# Mutations in a minibinder against phage PZA protein p6

The target was the histone-like protein p6 of Bacillus phage PZA.

Target sequence: MAKMMQREITKTTVNVAKMVMVDGEVQVEQLPSETFVGNLSMEQAQWRMKRKYKGEPVQVVSVEPNTEVYELPVEKFLEVATVRVEKEDSEEQVAE

Starting binder sequence: NINEEVRRLEQLVLFYRLLVPFFAQAIPNSIRFIRQTIRGEGGYSPEEIAEMFESLRRDKIILAEHIRELRRLRRELRRARREQRRENQ

Here is the predicted structure of the unmutated complex.
């Protein structure tokens, strides 16, 4: 039986709406949702949508964070992963 | 047809009367966000923070444009309603 590893990843779905006029009535139209990795606040989501829809009358309606557990075989992880080696900086400065 | 023109203008005025506060609501949120980033929340660079200030400035300009358009549409509606009354007497 292959060994499994787990990771928890939080993603935030951002729901956006726009004001429109339909047959003389003002309505709120849902725009396509967007999902971002991480736990976004309402304010962070609003900033990102403001940049995307610059100049349009849109507003973030809600942010929905969801945490999922991902599993994969350890062998598969080792196959695609790289070892992060931090460059060791010399703390000795050359006086010039 | 003046009746259709009045109806069109009434719809546009209604739309802008709701659009202005809808768009204006984002300004306090942007100000709150900028204050958070200045305090260091989120680790934004000075360049990103400057972009946020510029974006806020543009929002205020866009809001003013929406308000001017609302005022223009209201003037046109008053004119169209006067013409409508003359033709429907």
């Amino acid at each position: 039986m292959a060994k499994m590893m787990q990771r928890e990843i939080t993603k935030t779905t951002v729901n956006v709406a726009k004001m429109v006029m339909v047959d003389g009535e003002v309505q709120v139209e849902q725009l396509p949702s967007e999902t971002f990795v991480g736990n976004l606040s309402m304010e962070q989501a609003q900033w990102r949508m403001k940049r995307k829809y610059k100049g349009e009358p849109v507003q973030v309606v809600s942010v929905e964070p969801n945490t999922e557990v991902y599993e994969l075989p350890v062998e598969k992880f080792l196959e695609v992963a790289t070892v992060r080696v931090e460059k060791e900086d010399s703390e000795e400065q050359v006086a010039e | 047809n003046i009746n259709e023109e009045v109806r069109r203008l009434e719809q546009l005025v209604l739309f802008y009367r709701l659009l202005v506060p809808f768009f204006a609501q984002a300004i306090p949120n942007s100000i709150r966000f900028i204050r958070q980033t200045i305090r260091g929340e989120g680790g934004y660079s000075p360049e990103e923070i400057a972009e946020m200030f510029e974006s806020l400035r543009r929002d205020k300009i866009i809001l003013a444009e929406h308000i001017r358009e609302l005022r223009r549409l209201r003037r046109e509606l008053r004119r169209a309603r006067r013409e409508q009354r003359r033709e429907n007497q």

All structures and effects came from comparing computed models of the complex, and none was measured.

(1) D59W, in helix 2 of the binder, was predicted to weaken binding relative to the starting design. It exchanged a small acidic side chain for a bulky aromatic one. Neither sequence could be placed reliably on the target, so no contacts could account for the difference. The starting design was kept.

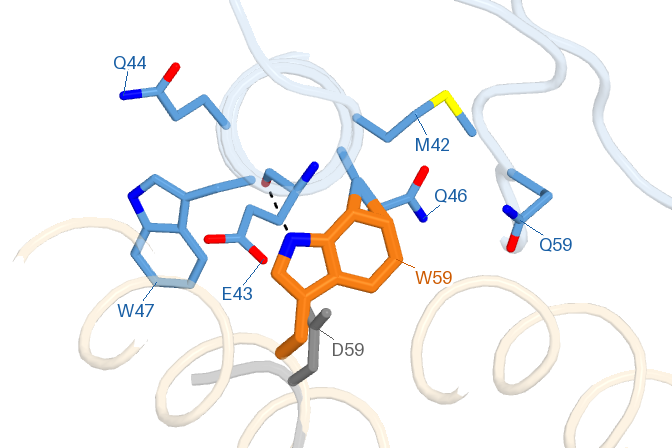
D59W is shown with the old binder overlaid on the new pose, the old side chain in gray, the new one in orange, and target residues M42, E43, Q44, Q46, W47 and Q59 in blue. These views use one predicted model apiece and draw its polar contacts as dashes; the text goes by what most predictions agree on, which may be fewer bonds.

(2) The mutant combining F15Y and L18N in helix 1 with R58D in helix 2 far outperformed the starting design in silico. The binder now adopted a defined position. Its Y15 lay against the target strand residues M19, V20 and M21, its N18 met target M19 and V26, and its D58 grazed target K54. Tyrosine can cover such a hydrophobic patch while offering a hydroxyl for hydrogen bonding, and aspartate may suit a neighboring lysine better than arginine does. The contributions could not be separated, and all three mutations were carried forward in the best design so far.

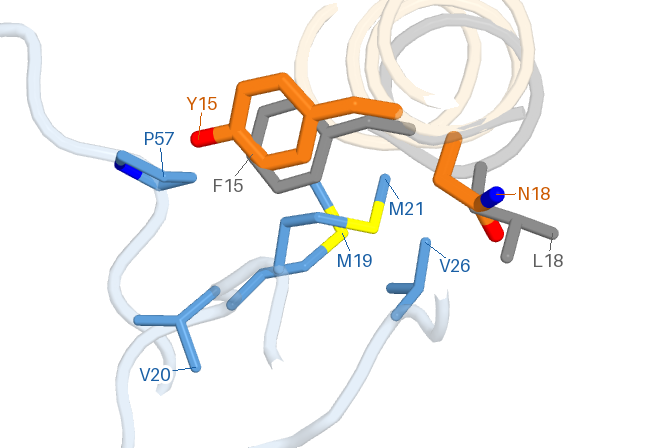
F15Y and L18N are shown with target residues M19, V20, M21, V26 and P57.

(3) Q11M, in helix 1, left predicted binding essentially unchanged. The glutamine had rested against G24 in a target loop, and methionine kept this contact while also reaching target M21. The added hydrophobic contact apparently mattered little at this end of the interface, and Q11 was retained.

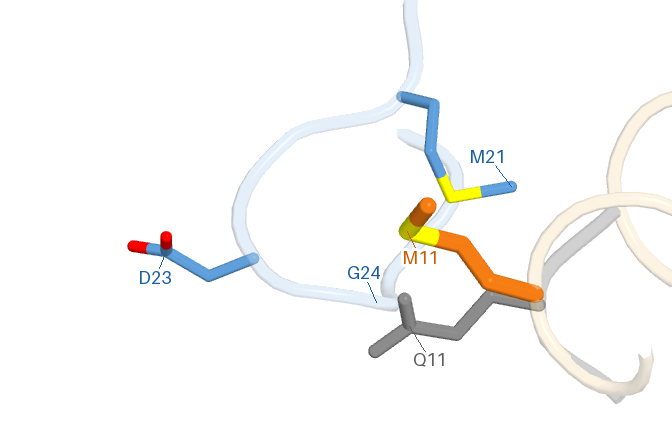
Q11M is shown beside target residues M21, D23 and G24.

(4) At the same position, Q11F performed on a par with the best design so far in silico. The ring contacted target M21 and E25 as well as G24, and binder D58 settled against target K54. However, binder L14 and N18 lost their packing with target V26, and binder Y15 lost its packing with target M19. The larger side chain seemed to redistribute contacts without a net gain, and it was not adopted.

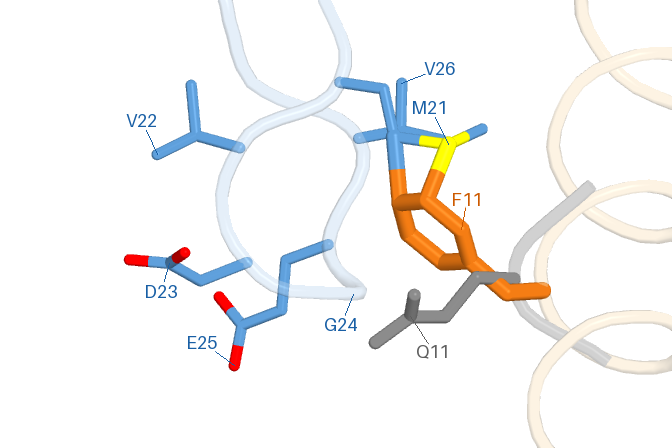
Q11F is shown with target residues M21, V22, D23, G24, E25 and V26.

(5) Together, R32N in helix 1 and D59E in helix 2 were predicted to weaken binding. Binder R32 had formed a salt bridge with target E43, whereas the shorter, neutral asparagine made no lasting contact. Binder E59 preserved the salt bridge that D59 had made with target K50 and also packed against that lysine. The lost charge pair was therefore the likelier cause, although R32N was not tested alone. Both mutations were discarded.

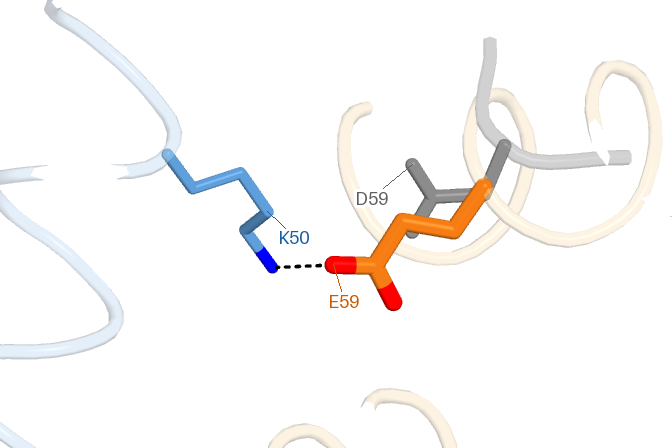
D59E is shown next to target residue K50.

(6) With F33H in helix 1 and M52E in helix 2, the binder underperformed by a wide margin in silico. Binder F33 had lain against E43, Q44 and W47 on the target helix, and binder M52 had also contacted W47. The mutant could no longer be positioned with confidence. More polar side chains may have covered the tryptophan poorly, with glutamate bringing a charge that is costly to bury, but neither mutation could be blamed individually. Neither was kept.

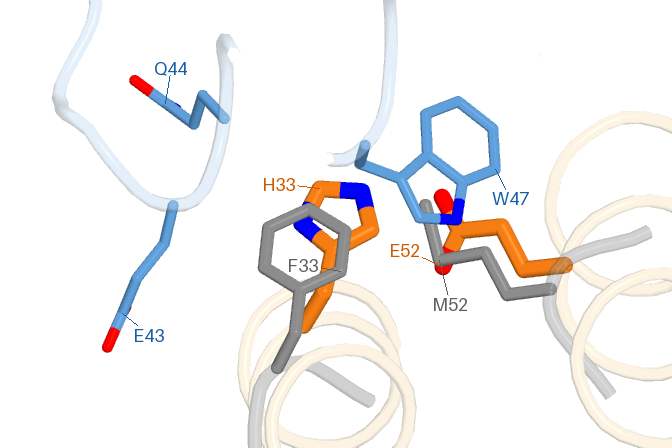
F33H and M52E are shown with target residues E43, Q44 and W47.

(7) The helix 1 mutations Q11K, N18V and F23H jointly weakened predicted binding. Binder K11 still touched target G24, and binder V18 still touched target M19 and V26. Binder F23 had spanned G55, E56 and P57 in a target loop, but histidine reached only P57. Packing was also lost between binder Y15 and target M19, and between binder E51 and target W47. Reduced coverage of the loop by a smaller, more polar ring was a plausible explanation, though the other mutations may have contributed. The best design so far was unchanged.

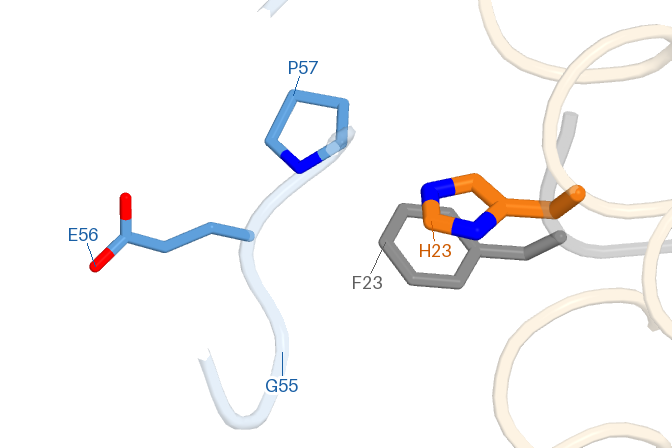
F23H is shown against target residues G55, E56 and P57.

(8) F22H, in helix 1, was predicted to strengthen binding. The phenylalanine had packed against target P57, V58 and Q59. Histidine gave up the Q59 contact, stayed against P57 and V58, and formed a hydrogen bond to the backbone of V58. An accessible backbone group on a strand can accept a polar partner, which probably favored a ring able both to pack and to form hydrogen bonds. This single mutant became the best design so far.

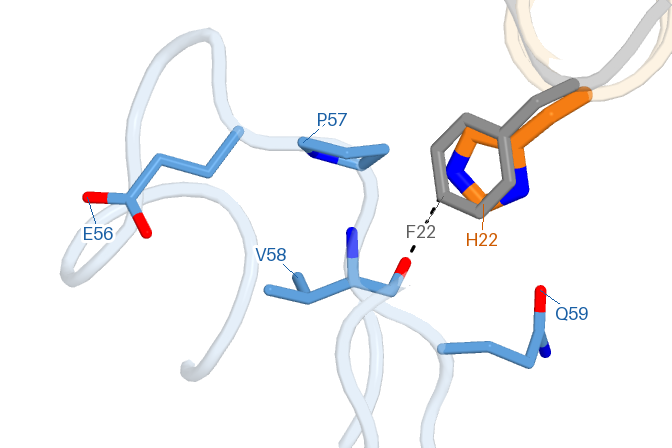
F22H is shown with target residues E56, P57, V58 and Q59.

(9) No appreciable change in binding was predicted for I62R in helix 2. The isoleucine had only brushed target G55, whereas arginine packed against it. Binder L14 shifted from target V26 to M21, and binder Y44 gained contact with target Q44, but binder H22 lost both its packing and its hydrogen bond with target V58. These gains and losses may have cancelled, and I62 was retained.

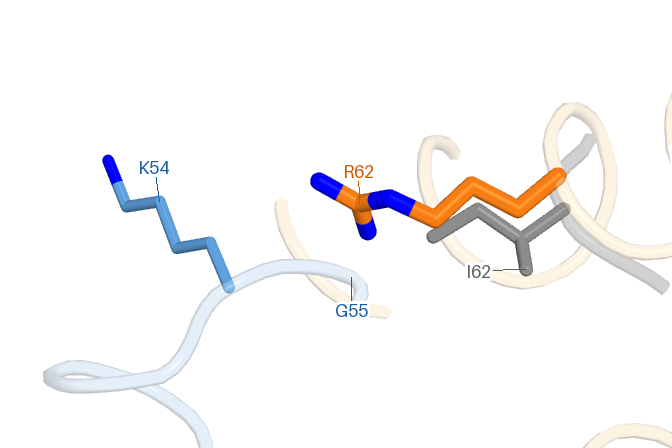
I62R is shown near target residues K54 and G55.

(10) Y15L in helix 1, combined with M52L and D59N in helix 2, was predicted to weaken binding greatly. Binder Y15 had covered target M19, V20, M21 and V26, binder M52 had contacted target W47, and binder D59 had paired with target K50. No reliable arrangement of the complex remained. Leucine lacks the broad ring and hydroxyl of tyrosine and is less flexible than methionine, while asparagine cannot form a salt bridge. Any of these differences could have mattered, and the mutant was set aside.

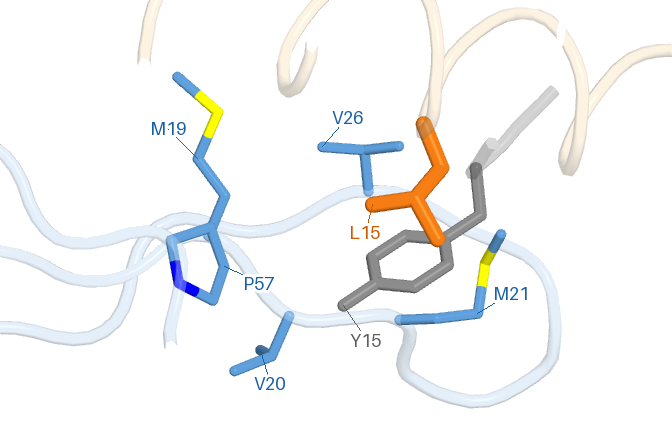
Y15L is shown with target residues M19, V20, M21, V26 and P57.

(11) A mutant carrying L19I in helix 1 and E51W and D59K in helix 2 severely underperformed the best design so far in silico. Its placement on the target was uncertain. Previously, binder L19 had rested on target P57, binder E51 had packed against target W47 and R51 and formed a salt bridge with the latter, and binder D59 had paired with target K50. Removing both acidic groups and putting a lysine opposite this basic stretch of helix probably spoiled the charge match. An effect of the β-branched isoleucine could not be excluded, and none of the mutations was kept.

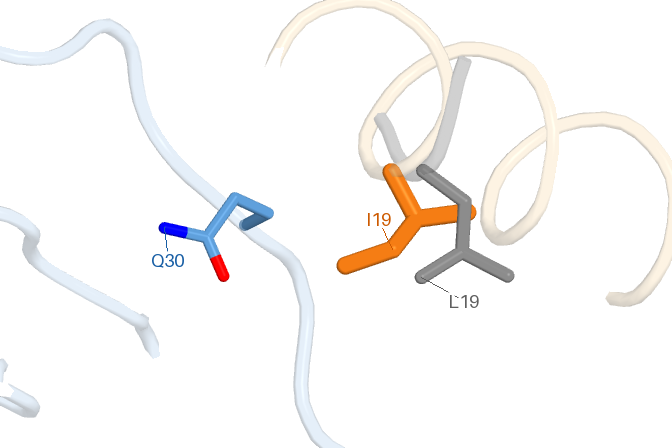
L19I is shown with target residue Q30, with the old binder overlaid on the new pose.

(12) E48D, in helix 2, was roughly neutral in silico. The glutamate had made only marginal contact with target W47, and the shorter aspartate had no consistent partner. Elsewhere, binder L14 moved from target V26 to M21, the packing of binder H22 moved from target V58 to M19, binder Y44 reached target Q44, and binder Q11 left target G24. The result suggested that side chain length mattered little at this peripheral position. E48 stayed in place.

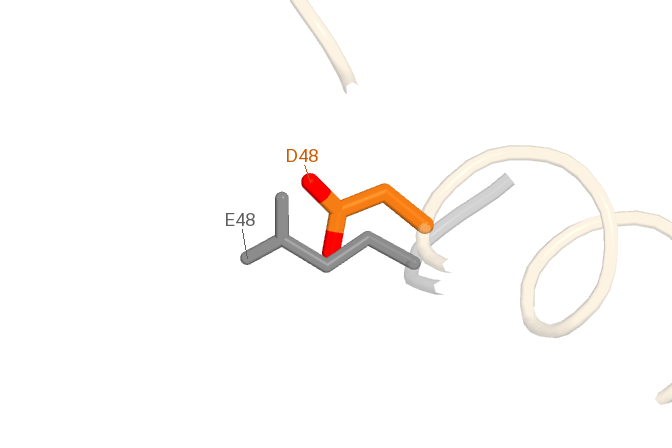
E48D is shown with no target residue close enough to be drawn.

(13) Pairing E48F with E51V in helix 2 sharply weakened predicted binding. Binder E48 had been at the fringe of target W47, while binder E51 had packed against that tryptophan and formed a salt bridge with target R51. With both glutamates made hydrophobic, the binder had no well-defined position. Loss of E51 was a feature shared with mutant 11, which pointed to its importance, although it was never mutated alone and the bulky F48 may also have interfered. The pair was rejected.

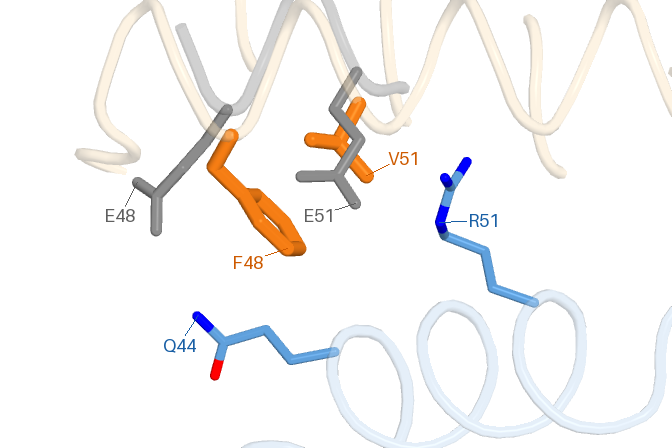
E51V and E48F are shown with target residues Q44 and R51, with the old binder overlaid on the new pose.

(14) The combination of S30W in helix 1 and Y44S in the binder's loop underperformed in silico. Binder S30 had formed a hydrogen bond with target K50, which tryptophan replaced with packing against target W47 and K50. Binder Y44 had lain against W47, but serine made no stable contact. Binder H22 lost its hydrogen bond and packing with target V58, and binder F33 lost contact with target Q44. New packing of binder L14 on target M21 and of binder H22 on target M19, plus a hydrogen bond from binder E48 to target W47, evidently did not compensate. The two effects were not separated, and neither mutation was carried forward.

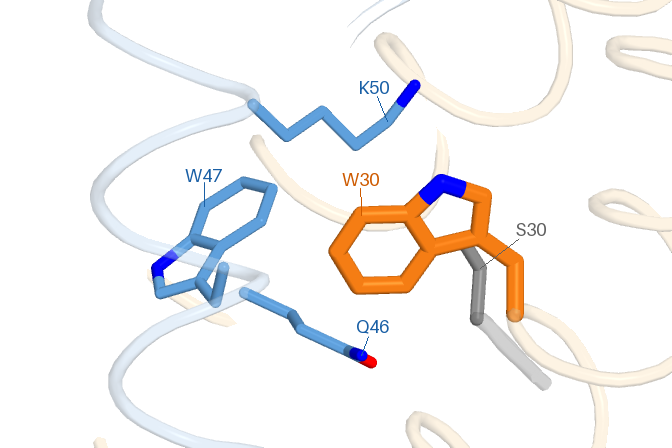
S30W is shown with target residues Q46, W47 and K50.

(15) N29D in helix 1 together with M52Q in helix 2 outperformed the best design so far in silico. Binder residue 29 had no persistent target contact before or after, and Q52 packed against target W47 as methionine had. Packing was lost between binder H22 and target V58, binder E51 and target R51, and binder S55 and target W47. The contacts thus did not explain the gain, and neither mutation could be credited alone. Both were kept.

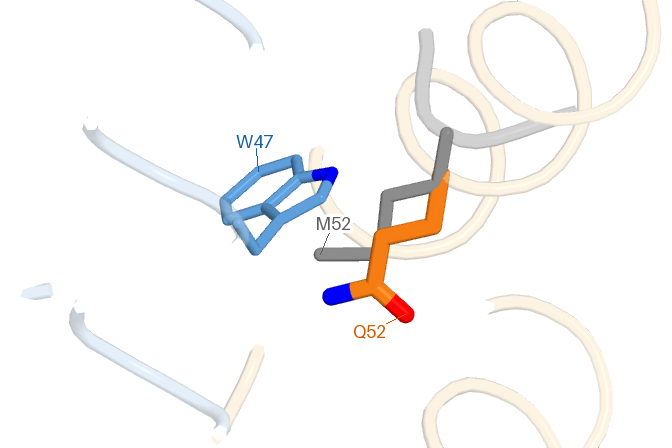
M52Q is shown beside target residue W47.

Mutant 15 was the best design overall. It carried F15Y, L18N, F22H, N29D, M52Q and R58D and far outperformed the starting design in silico, although its interface was predicted with only moderate confidence.

Final binder sequence: NINEEVRRLEQLVLYYRNLVPHFAQAIPDSIRFIRQTIRGEGGYSPEEIAEQFESLRDDKIILAEHIRELRRLRRELRRARREQRRENQ

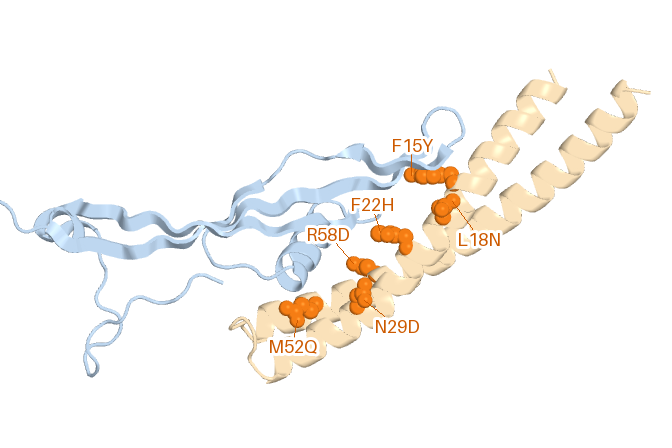
The whole final complex is shown with the target in pale blue, the binder in pale orange, and side chains that differ from the start as orange spheres.

The predictions favored a binder whose first helix covered the target's exposed strands and loops with a mixture of packing and backbone hydrogen bonds. In the final model, binder Y15 lay across target M19, V20 and M21 and bonded to the M19 backbone, flanked by binder L14 and N18. Binder H22 bonded to the backbone of target V58, while the nonpolar L19 and F23 of the binder covered target P57. Rings bearing a polar group thus appeared to suit positions 15 and 22, although only F22H was shown to help on its own.

Along the target helix, the predictions favored surrounding W47 with the binder's aromatic F33 and Y44 and a flexible, uncharged side chain at position 52. They also favored acidic residues at binder positions 51, 58 and 59, paired respectively with target R51, K54 and K50, and a small hydrogen-bonding residue at position 30. Extra packing at binder positions 11 and 62 brought no predicted benefit. The changes to avoid, inferred mostly from combined mutants, were removing the charge at binder positions 51 or 59 and possibly 32, losing the rings at 15 or 44, and replacing phenylalanine with histidine at 23 or 33.